Refining a nanobody against UPF0102 protein A2763_04520

The target was UPF0102 protein A2763_04520 from the Parcubacteria group, or possibly one domain of it. The site combined a helical face near its N-terminus with strands and a loop near its C-terminus. All structures and binding outcomes described here were computed, and none was checked by experiment.

Target sequence: MRKNVGKGGEDIACQFLERKGYKIVERNYRQKWGEIDIIAEKEGTVRFVEVKTVSRENPSYRPEELIHTTKLRKVARTAALYMEGKQDNREFQIDAVTVVMNEVTRIARCKLFEQVLEDNL

Starting nanobody: QVQLQESGGGLVQPGGSLRLSCAASGTTVSRNLMGWYRQAPGKERELVASISPYGYALYAESVEGRFTISRDNVKNTLYLQMNSLKPEDTAMYYCRDEDLGSWGQGTQVTVSS

Modelled complex:
């Protein structure tokens, strides 16, 4: 049921990222060993972006709590394999975007979290 | 071939309202991510508002609460309702189909006393 909200959230995240200076390279990269929502470039680095969409604003929660470290480590492993496979020697980092979609007002709000993991796997 | 034709621009006093329309052909506005952009003289084109296929809107902070993006699926038309207009809203406004990368020709909005 929430699959349509997640797809809409990813489209919105891409527009938000472009406003933040990201150049979108690829979306929905899927391999048997991992998935990456958005692959982008900014300021000479490759950005692997996890998108977390929530269908309701909740002012009592902190958006960073929606971002799960276990999932991000899987994204980081997939990102390292992507860079190796492309023989790309650029620096890369894992970023996250939260998209809060208010079902009543039909307004989305995004927040960017850069470099959510310190080490590259 | 995708064609996007904007209309509804004009000259308006501060505090006034305008509704921009973008008539589309060769694409379906209800199925694609659609956006309104603006470009003031000497500035880069910026996103004003977008609406997803599922009806969720994203607004630039400078226009949130004053502008409303919407669409009419029967007329295949995207709208931007602009209320409480300010001189800084003066710009050429463009419709864009984000999925296809197509742009309209633009419609001028001028807000001056």
């Amino acid at each position: 049921m929430r699959k349509n909200v997640g797809k809409g959230g990813e489209d919105i995240a891409c527009q938000f990222l472009e406003r933040k200076g990201y150049k979108i390279v690829e979306r929905n990269y899927r391999q048997k060993w991992g998935e990456i929502d958005i692959i982008a470039e900014k300021e000479g680095t490759v950005r692997f972006v996890e998108v977390k969409t929530v269908s309701r604003e909740n002012p009592s929660y902190r958006p960073e709590e929606l971002i799960h470290t276990t999932k991000l480590r899987k994204v980081a492993r997939t990102a390292a394999l992507y860079m190796e496979g492309k023989q790309d020697n650029r620096e890369f980092q894992i970023d996250a975007v939260t998209v809060v979609m208010n079902e009543v007002t039909r307004i989305a709000r995004c927040k960017l979290f850069e470099q959510v993991l310190e080490d590259n796997l | 071939q995708v064609q996007l034709q904007e209309s509804g621009g004009g000259l308006v006093q501060p505090g006034g309202s305008l509704r921009l329309s973008c008539a589309a052909s060769g694409t379906t506005v209800s199925r694609n991510l659609m956006g309104w952009y603006r470009q003031a003289p000497g500035k880069e084109r910026e996103l004003v508002a977008s609406i997803s296929p599922y009806g969720y809107a994203l607004y630039a902070e400078s226009v949130e609460g004053r502008f409303t993006i919407s669409r009419d699926n029967v007329k295949n038309t995207l709208y931007l309702q602009m209320n409480s207009l300010k001189p800084e809203d003066t710009a050429m406004y463009y419709c864009r189909d984000e999925d296809l990368g197509s742009w309209g020709q633009g419609t001028q909005v001028t807000v001056s006393s």

In the starting model, the binder's L33, L47, S50, L58 and E98 met the target helix carrying D11, I12, Q15 and R19. Its CDR2 residues Y54, Y56, A57 and Y59 lay against the target's stretch from M101 to A108. Each variant was built from and compared with the parent, meaning the best design so far. Residues below belong to the binder unless assigned to the target.

1. The binder bearing Y54S/E98L was predicted to perform like the parent. S54 lost the ring's packing against target N4 and G8 but kept a backbone hydrogen bond to target R106. In CDR3, L98 still touched target Q15 without hydrogen bonding to it, while L58 gained contact with target F16. Neither original side chain seemed essential, and the parent was retained.

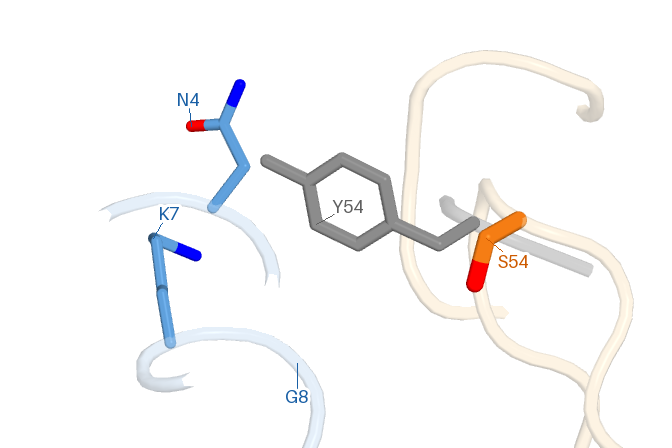
Y54S near target N4, K7 and G8, with the old side chain gray, the new one orange and target residues blue. In every panel, a dashed line is a polar contact in that particular model; the description keeps to bonds found in a majority of the models.

2. The P53L/Y56E variant was expected to bind far less strongly. P53 in CDR2 had made no lasting contact, whereas Y56 had rested against target M101, E103 and R106. The variant could not be placed reliably, so either losing the ring or losing proline's backbone constraint might have been responsible.

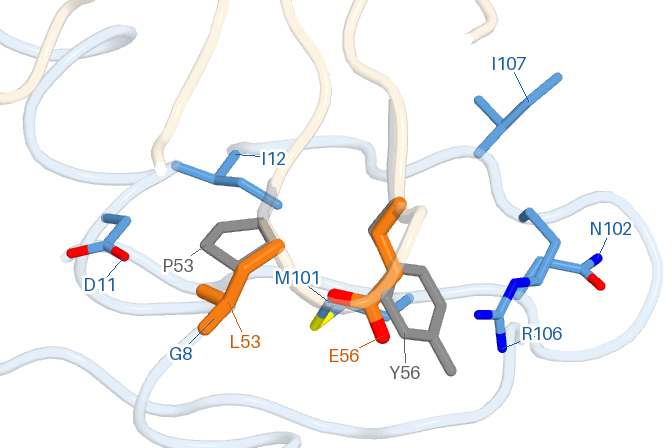
P53L/Y56E overlaid on the parent's pose, with target D11, I12, M101 and R106.

3. Grafting A57M/L58A onto the parent loosened its modelled grip. A57 had formed backbone-to-backbone hydrogen bonds with target R106 and A108, and L58 had touched target I12. No dependable pose emerged; shortening L58 may have removed useful hydrophobic packing, but that change was not tested alone.

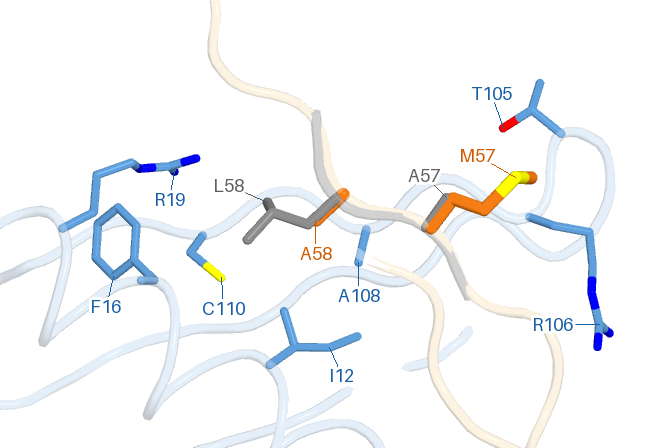
A57M/L58A with target I12, F16, R106 and A108.

4. The binder bearing L33M/Y56N fell far below the parent in predicted binding. L33 in CDR1 had leaned on target D11 and Q15, and the new contacts were uncertain. Methionine preserved hydrophobic character, making the small polar replacement of Y56 the likelier suspect.

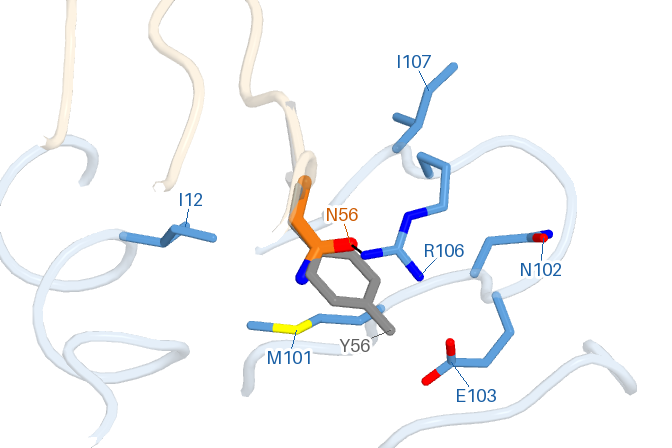
Y56N with target M101, E103 and R106.

5. The L58K variant was predicted to bind much more weakly, and it had no trustworthy pose. This single change put a charge where leucine had met target I12. Burying a charge beside hydrocarbon is costly, so the position probably needed a nonpolar side chain.

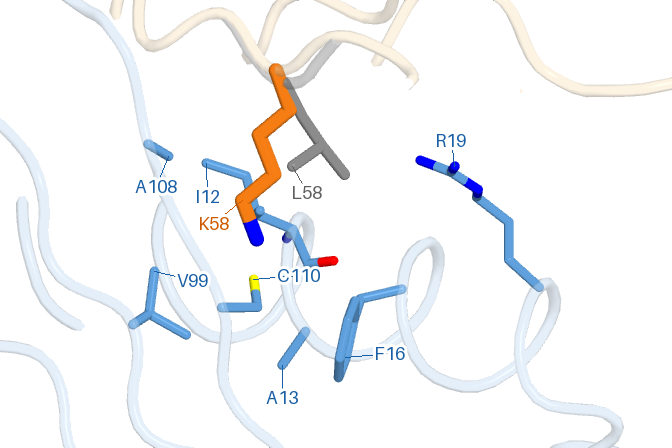
L58K overlaid on the parent's pose, with target I12, F16 and R19.

6. Adding S50Y/A57Y greatly weakened the computed grip. S50 in CDR2 had hydrogen bonded to target Q15, while A57 had paired with the target's backbone. Large rings in place of small residues may have crowded the interface, though the model was too uncertain to show this.

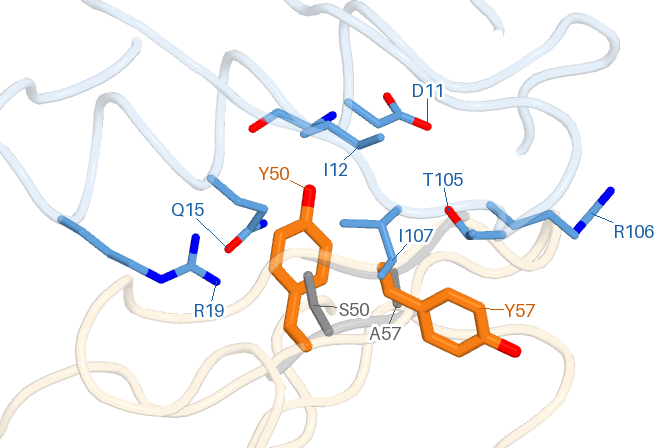
S50Y/A57Y with target Q15, R106 and I107.

7. The binder bearing Y56N/L58I was predicted to underperform the parent by a wide margin. It replaced the ring against target M101, E103 and R106 and reshaped the side chain facing target I12, leaving the pose unresolved. Y56N had now appeared in two large losses, each time with another change.

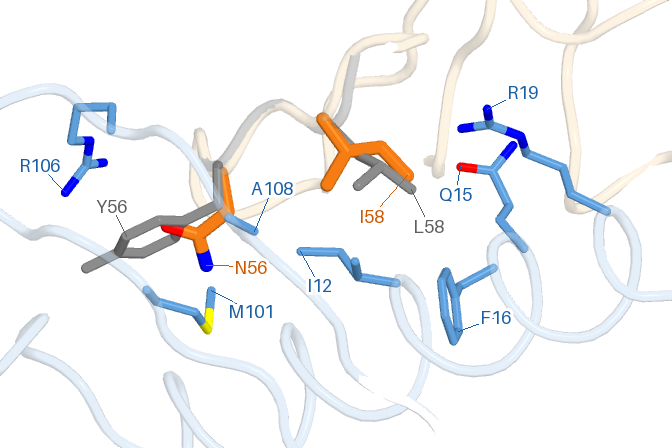
Y56N/L58I overlaid on the parent's pose, with target I12, F16, M101 and R106.

8. The Y56D/E98D variant had far weaker predicted binding. Aspartate offered little of Y56's packing surface and had less reach than E98, which had hydrogen bonded to target Q15. No reliable structure showed which mattered more.

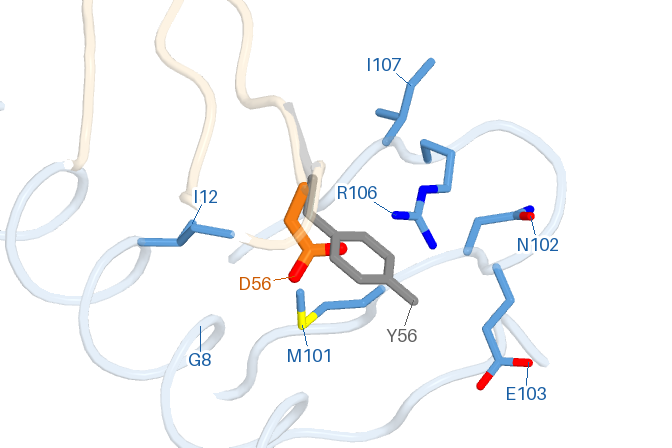
Y56D overlaid on the parent's pose, with target M101, E103 and R106.

9. Grafting S52A onto the parent loosened its predicted grip and left its placement unclear. S52 in CDR2 had only grazed target I12, so the contacts did not explain the loss. Its hydroxyl may have helped to hold the loop in shape.

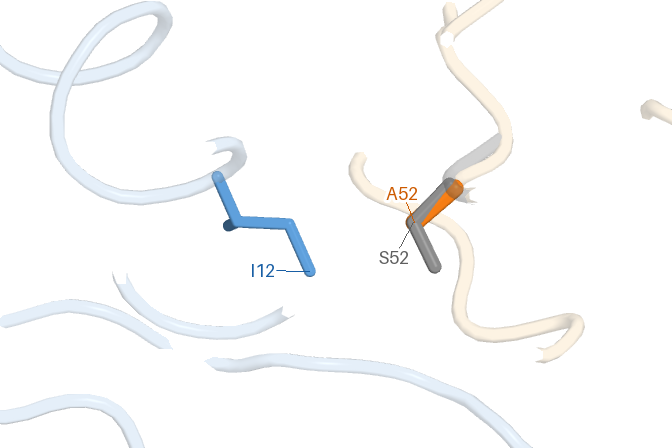
S52A with target I12.

10. The binder bearing E98Q matched the parent in the prediction. Q98 kept its packing against target Q15 but lost the hydrogen bond. L47 and Y54 drew away from target R19 and G8, respectively, and D99 approached the similarly charged target D11. The hydrogen bond appeared dispensable, and the starting design remained the parent.

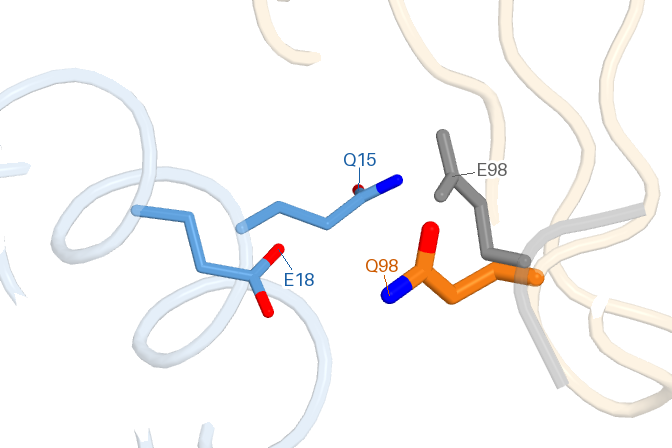
E98Q with target Q15 and E18.

11. The S52T/E98R variant was expected to bind more strongly and became the parent. T52 packed against target I12, which serine had only brushed; threonine adds a methyl group while keeping a hydroxyl. R98 exchanged the contacts with target Q15 for a salt bridge to target E18. L58 also reached target F16, while L47 left target R19. Either change could have supplied the gain.

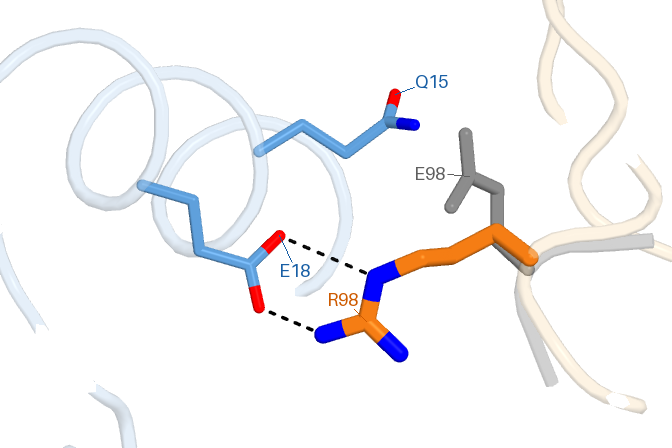
E98R with target Q15 and E18.

12. Introducing L33V/Y56R into the new parent sharply loosened its modelled grip. L33 had touched target Q15, and Y56 had covered target M101, E103 and R106. The new arrangement was uncertain, but arginine would have brought a flexible, positive side chain near target R106, plausibly a poor substitute for a ring.

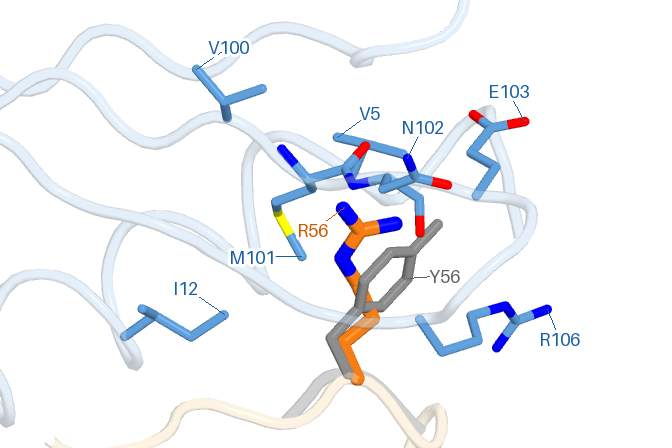
Y56R overlaid on the parent's pose, with target M101, E103 and R106.

13. The binder bearing Y54W/Y59K was predicted to fare far worse than the parent and could not be positioned with confidence. Y54 had contacted target N4 and R106, and Y59 had lain against target I107. Either tryptophan's bulk or a charge beside that isoleucine could have been harmful.

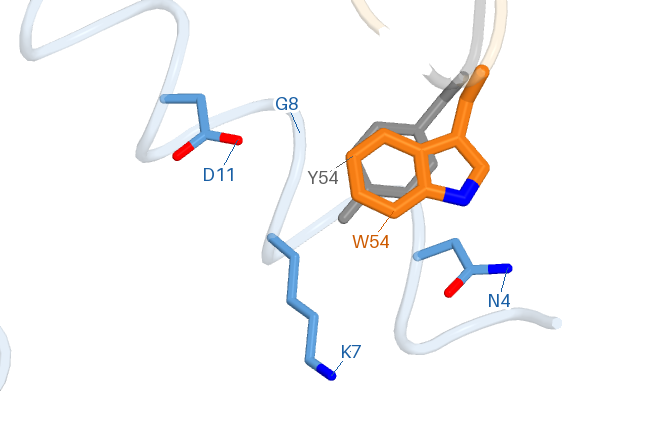
Y54W with target N4, K7, G8 and D11.

14. The Y54F/A57R variant was computed to bind about as strongly and was not kept. F54 preserved tyrosine's contacts, and R57 retained the backbone bonds to target R106 and A108, although Y56 lost touch with target E103. Position 57 apparently worked through its backbone and could accommodate a long side chain.

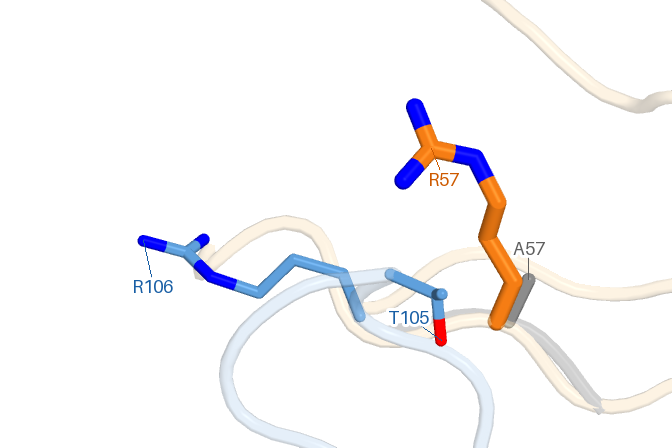
A57R with target T105 and R106.

15. Grafting Y54G onto the parent improved its predicted grip, and the change was carried forward. Glycine gave up packing against target N4 but kept the backbone hydrogen bond to target R106. No new contact explained the gain; glycine's conformational freedom may have let the loop settle with less strain.

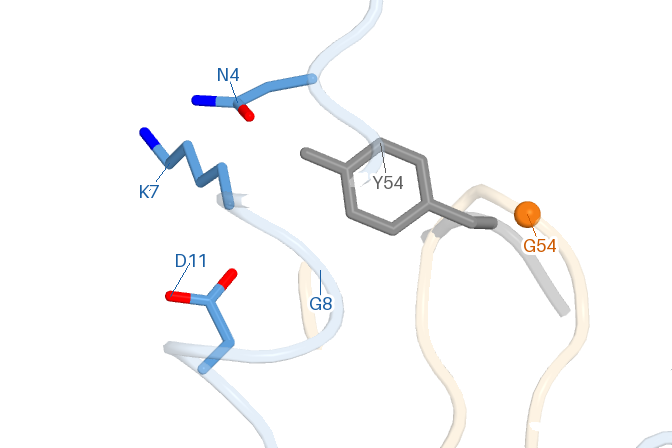
Y54G with target N4, K7, G8 and D11.

16. The binder bearing Y56F/L58F was predicted to outperform the parent and replaced it. F56 still met target M101, E103 and R106, so that packing needed no hydroxyl. F58 covered target I12, Q15 and F16, as leucine had in the parent, perhaps filling the space better. In the framework, E46 gained a salt bridge and L47 a backbone hydrogen bond, both with target R19. The two changes were not tested separately.

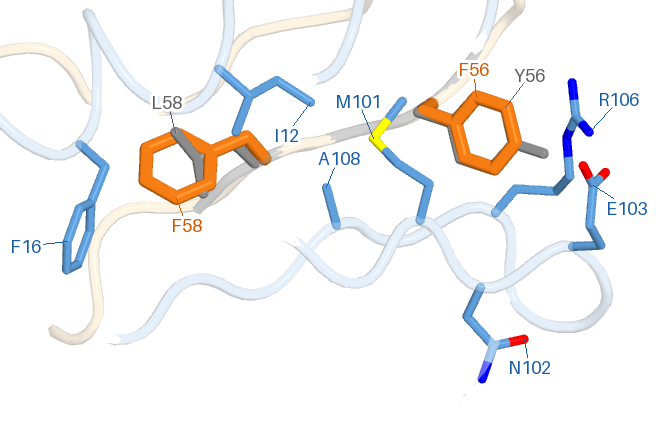
Y56F/L58F with target I12, F16, M101, E103 and R106.

17. The R98V variant was expected to bind about as well as the parent, so R98 stayed. Valine lost the salt bridge to target E18 and only skimmed target Q15, which L33 also stopped touching. The bridge therefore seemed to add little here, suggesting, without proving, that S52T had mattered more in variant 11.

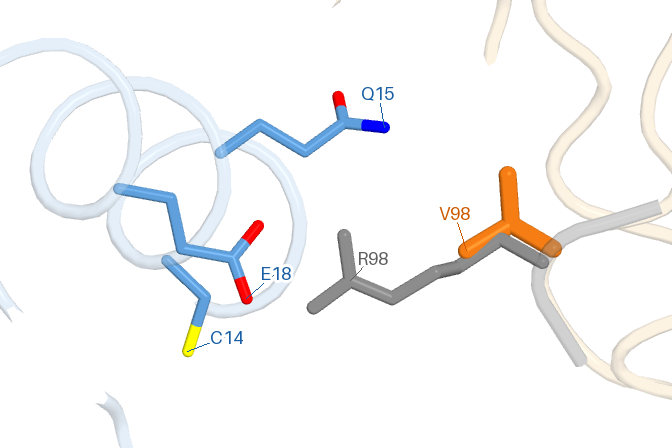
R98V with target C14, Q15 and E18.

18. Adding G54Y/F56S greatly loosened the modelled grip and left no convincing pose. The first change reversed a favorable one, while the second removed the ring against target M101, E103 and R106. Both may have contributed.

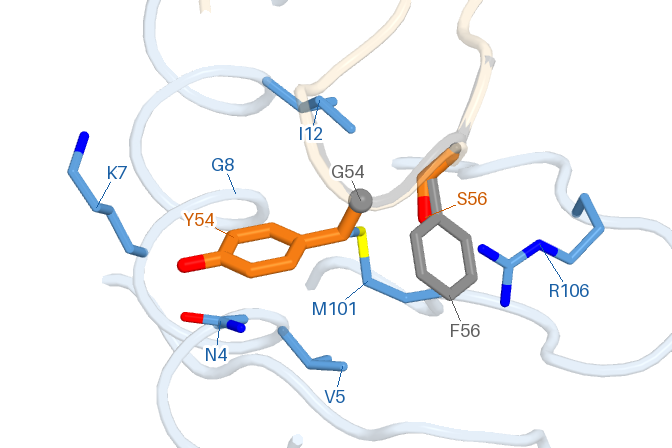
G54Y/F56S overlaid on the parent's pose, with target N4, G8, M101 and R106.

19. The binder bearing F58I/Y59E fell far short of the parent in predicted binding. I58 held on to target I12 but lost target Q15 and F16, and E59 scarcely reached target I107. The E46 and L47 bonds to target R19 disappeared, while R98 touched target Q15 and approached the positive target R27. Reduced aromatic packing was a plausible cause, though neither change was isolated.

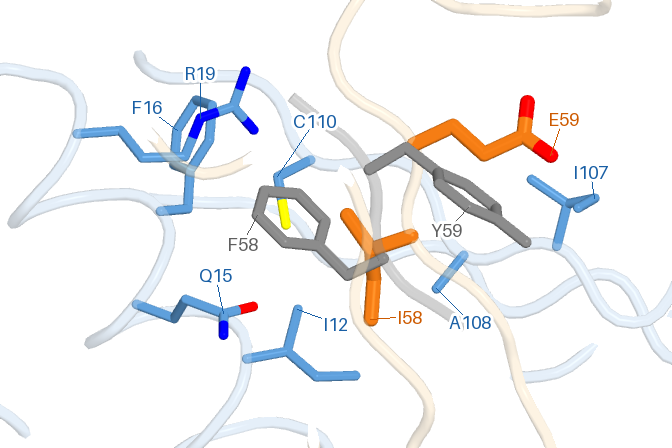
F58I/Y59E with target I12, Q15, F16, R19 and I107.

The best design was variant 16, which carried S52T/Y54G/Y56F/L58F/E98R. It was predicted to bind far better than the starting nanobody, and its interface was modelled with confidence.

Final nanobody: QVQLQESGGGLVQPGGSLRLSCAASGTTVSRNLMGWYRQAPGKERELVASITPGGFAFYAESVEGRFTISRDNVKNTLYLQMNSLKPEDTAMYYCRDRDLGSWGQGTQVTVSS

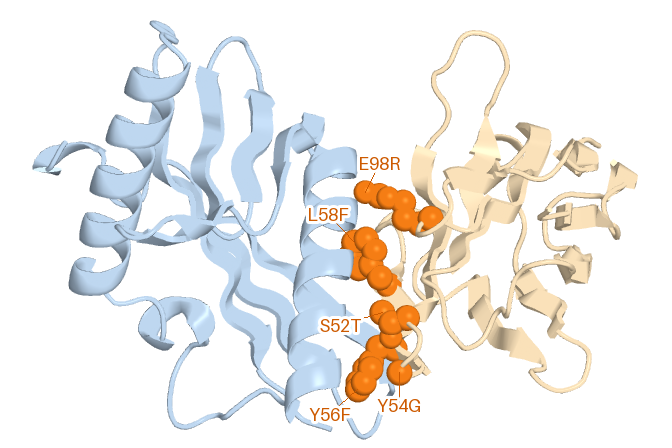
The final complex, with the target pale blue, the binder pale orange and side chains that differ from the start as orange spheres.

Against this target, the predictions favored an interface carried by CDR2. They preferred an aromatic ring at 56 against target M101, E103 and R106, a large hydrophobe such as phenylalanine at 58 over target I12, Q15 and F16, and tyrosine retained at 59 beside target I107. Glycine suited position 54, and a small hydroxyl-bearing residue, probably best threonine, suited 52. Backbone hydrogen bonds from 54 and 57 tied the loop to the target strand, while S50 bonded to target Q15. Around this core, framework E46 and E64 paired with target R19 and R109, respectively, and position 98 tolerated varied side chains.

The predictions disfavored lysine at 58 and alanine at 52, each tested alone. They also argued against nonaromatic residues at 56, alanine or isoleucine at 58, charges at 59 and possibly a bulky ring at 50, although that evidence came entirely from paired changes.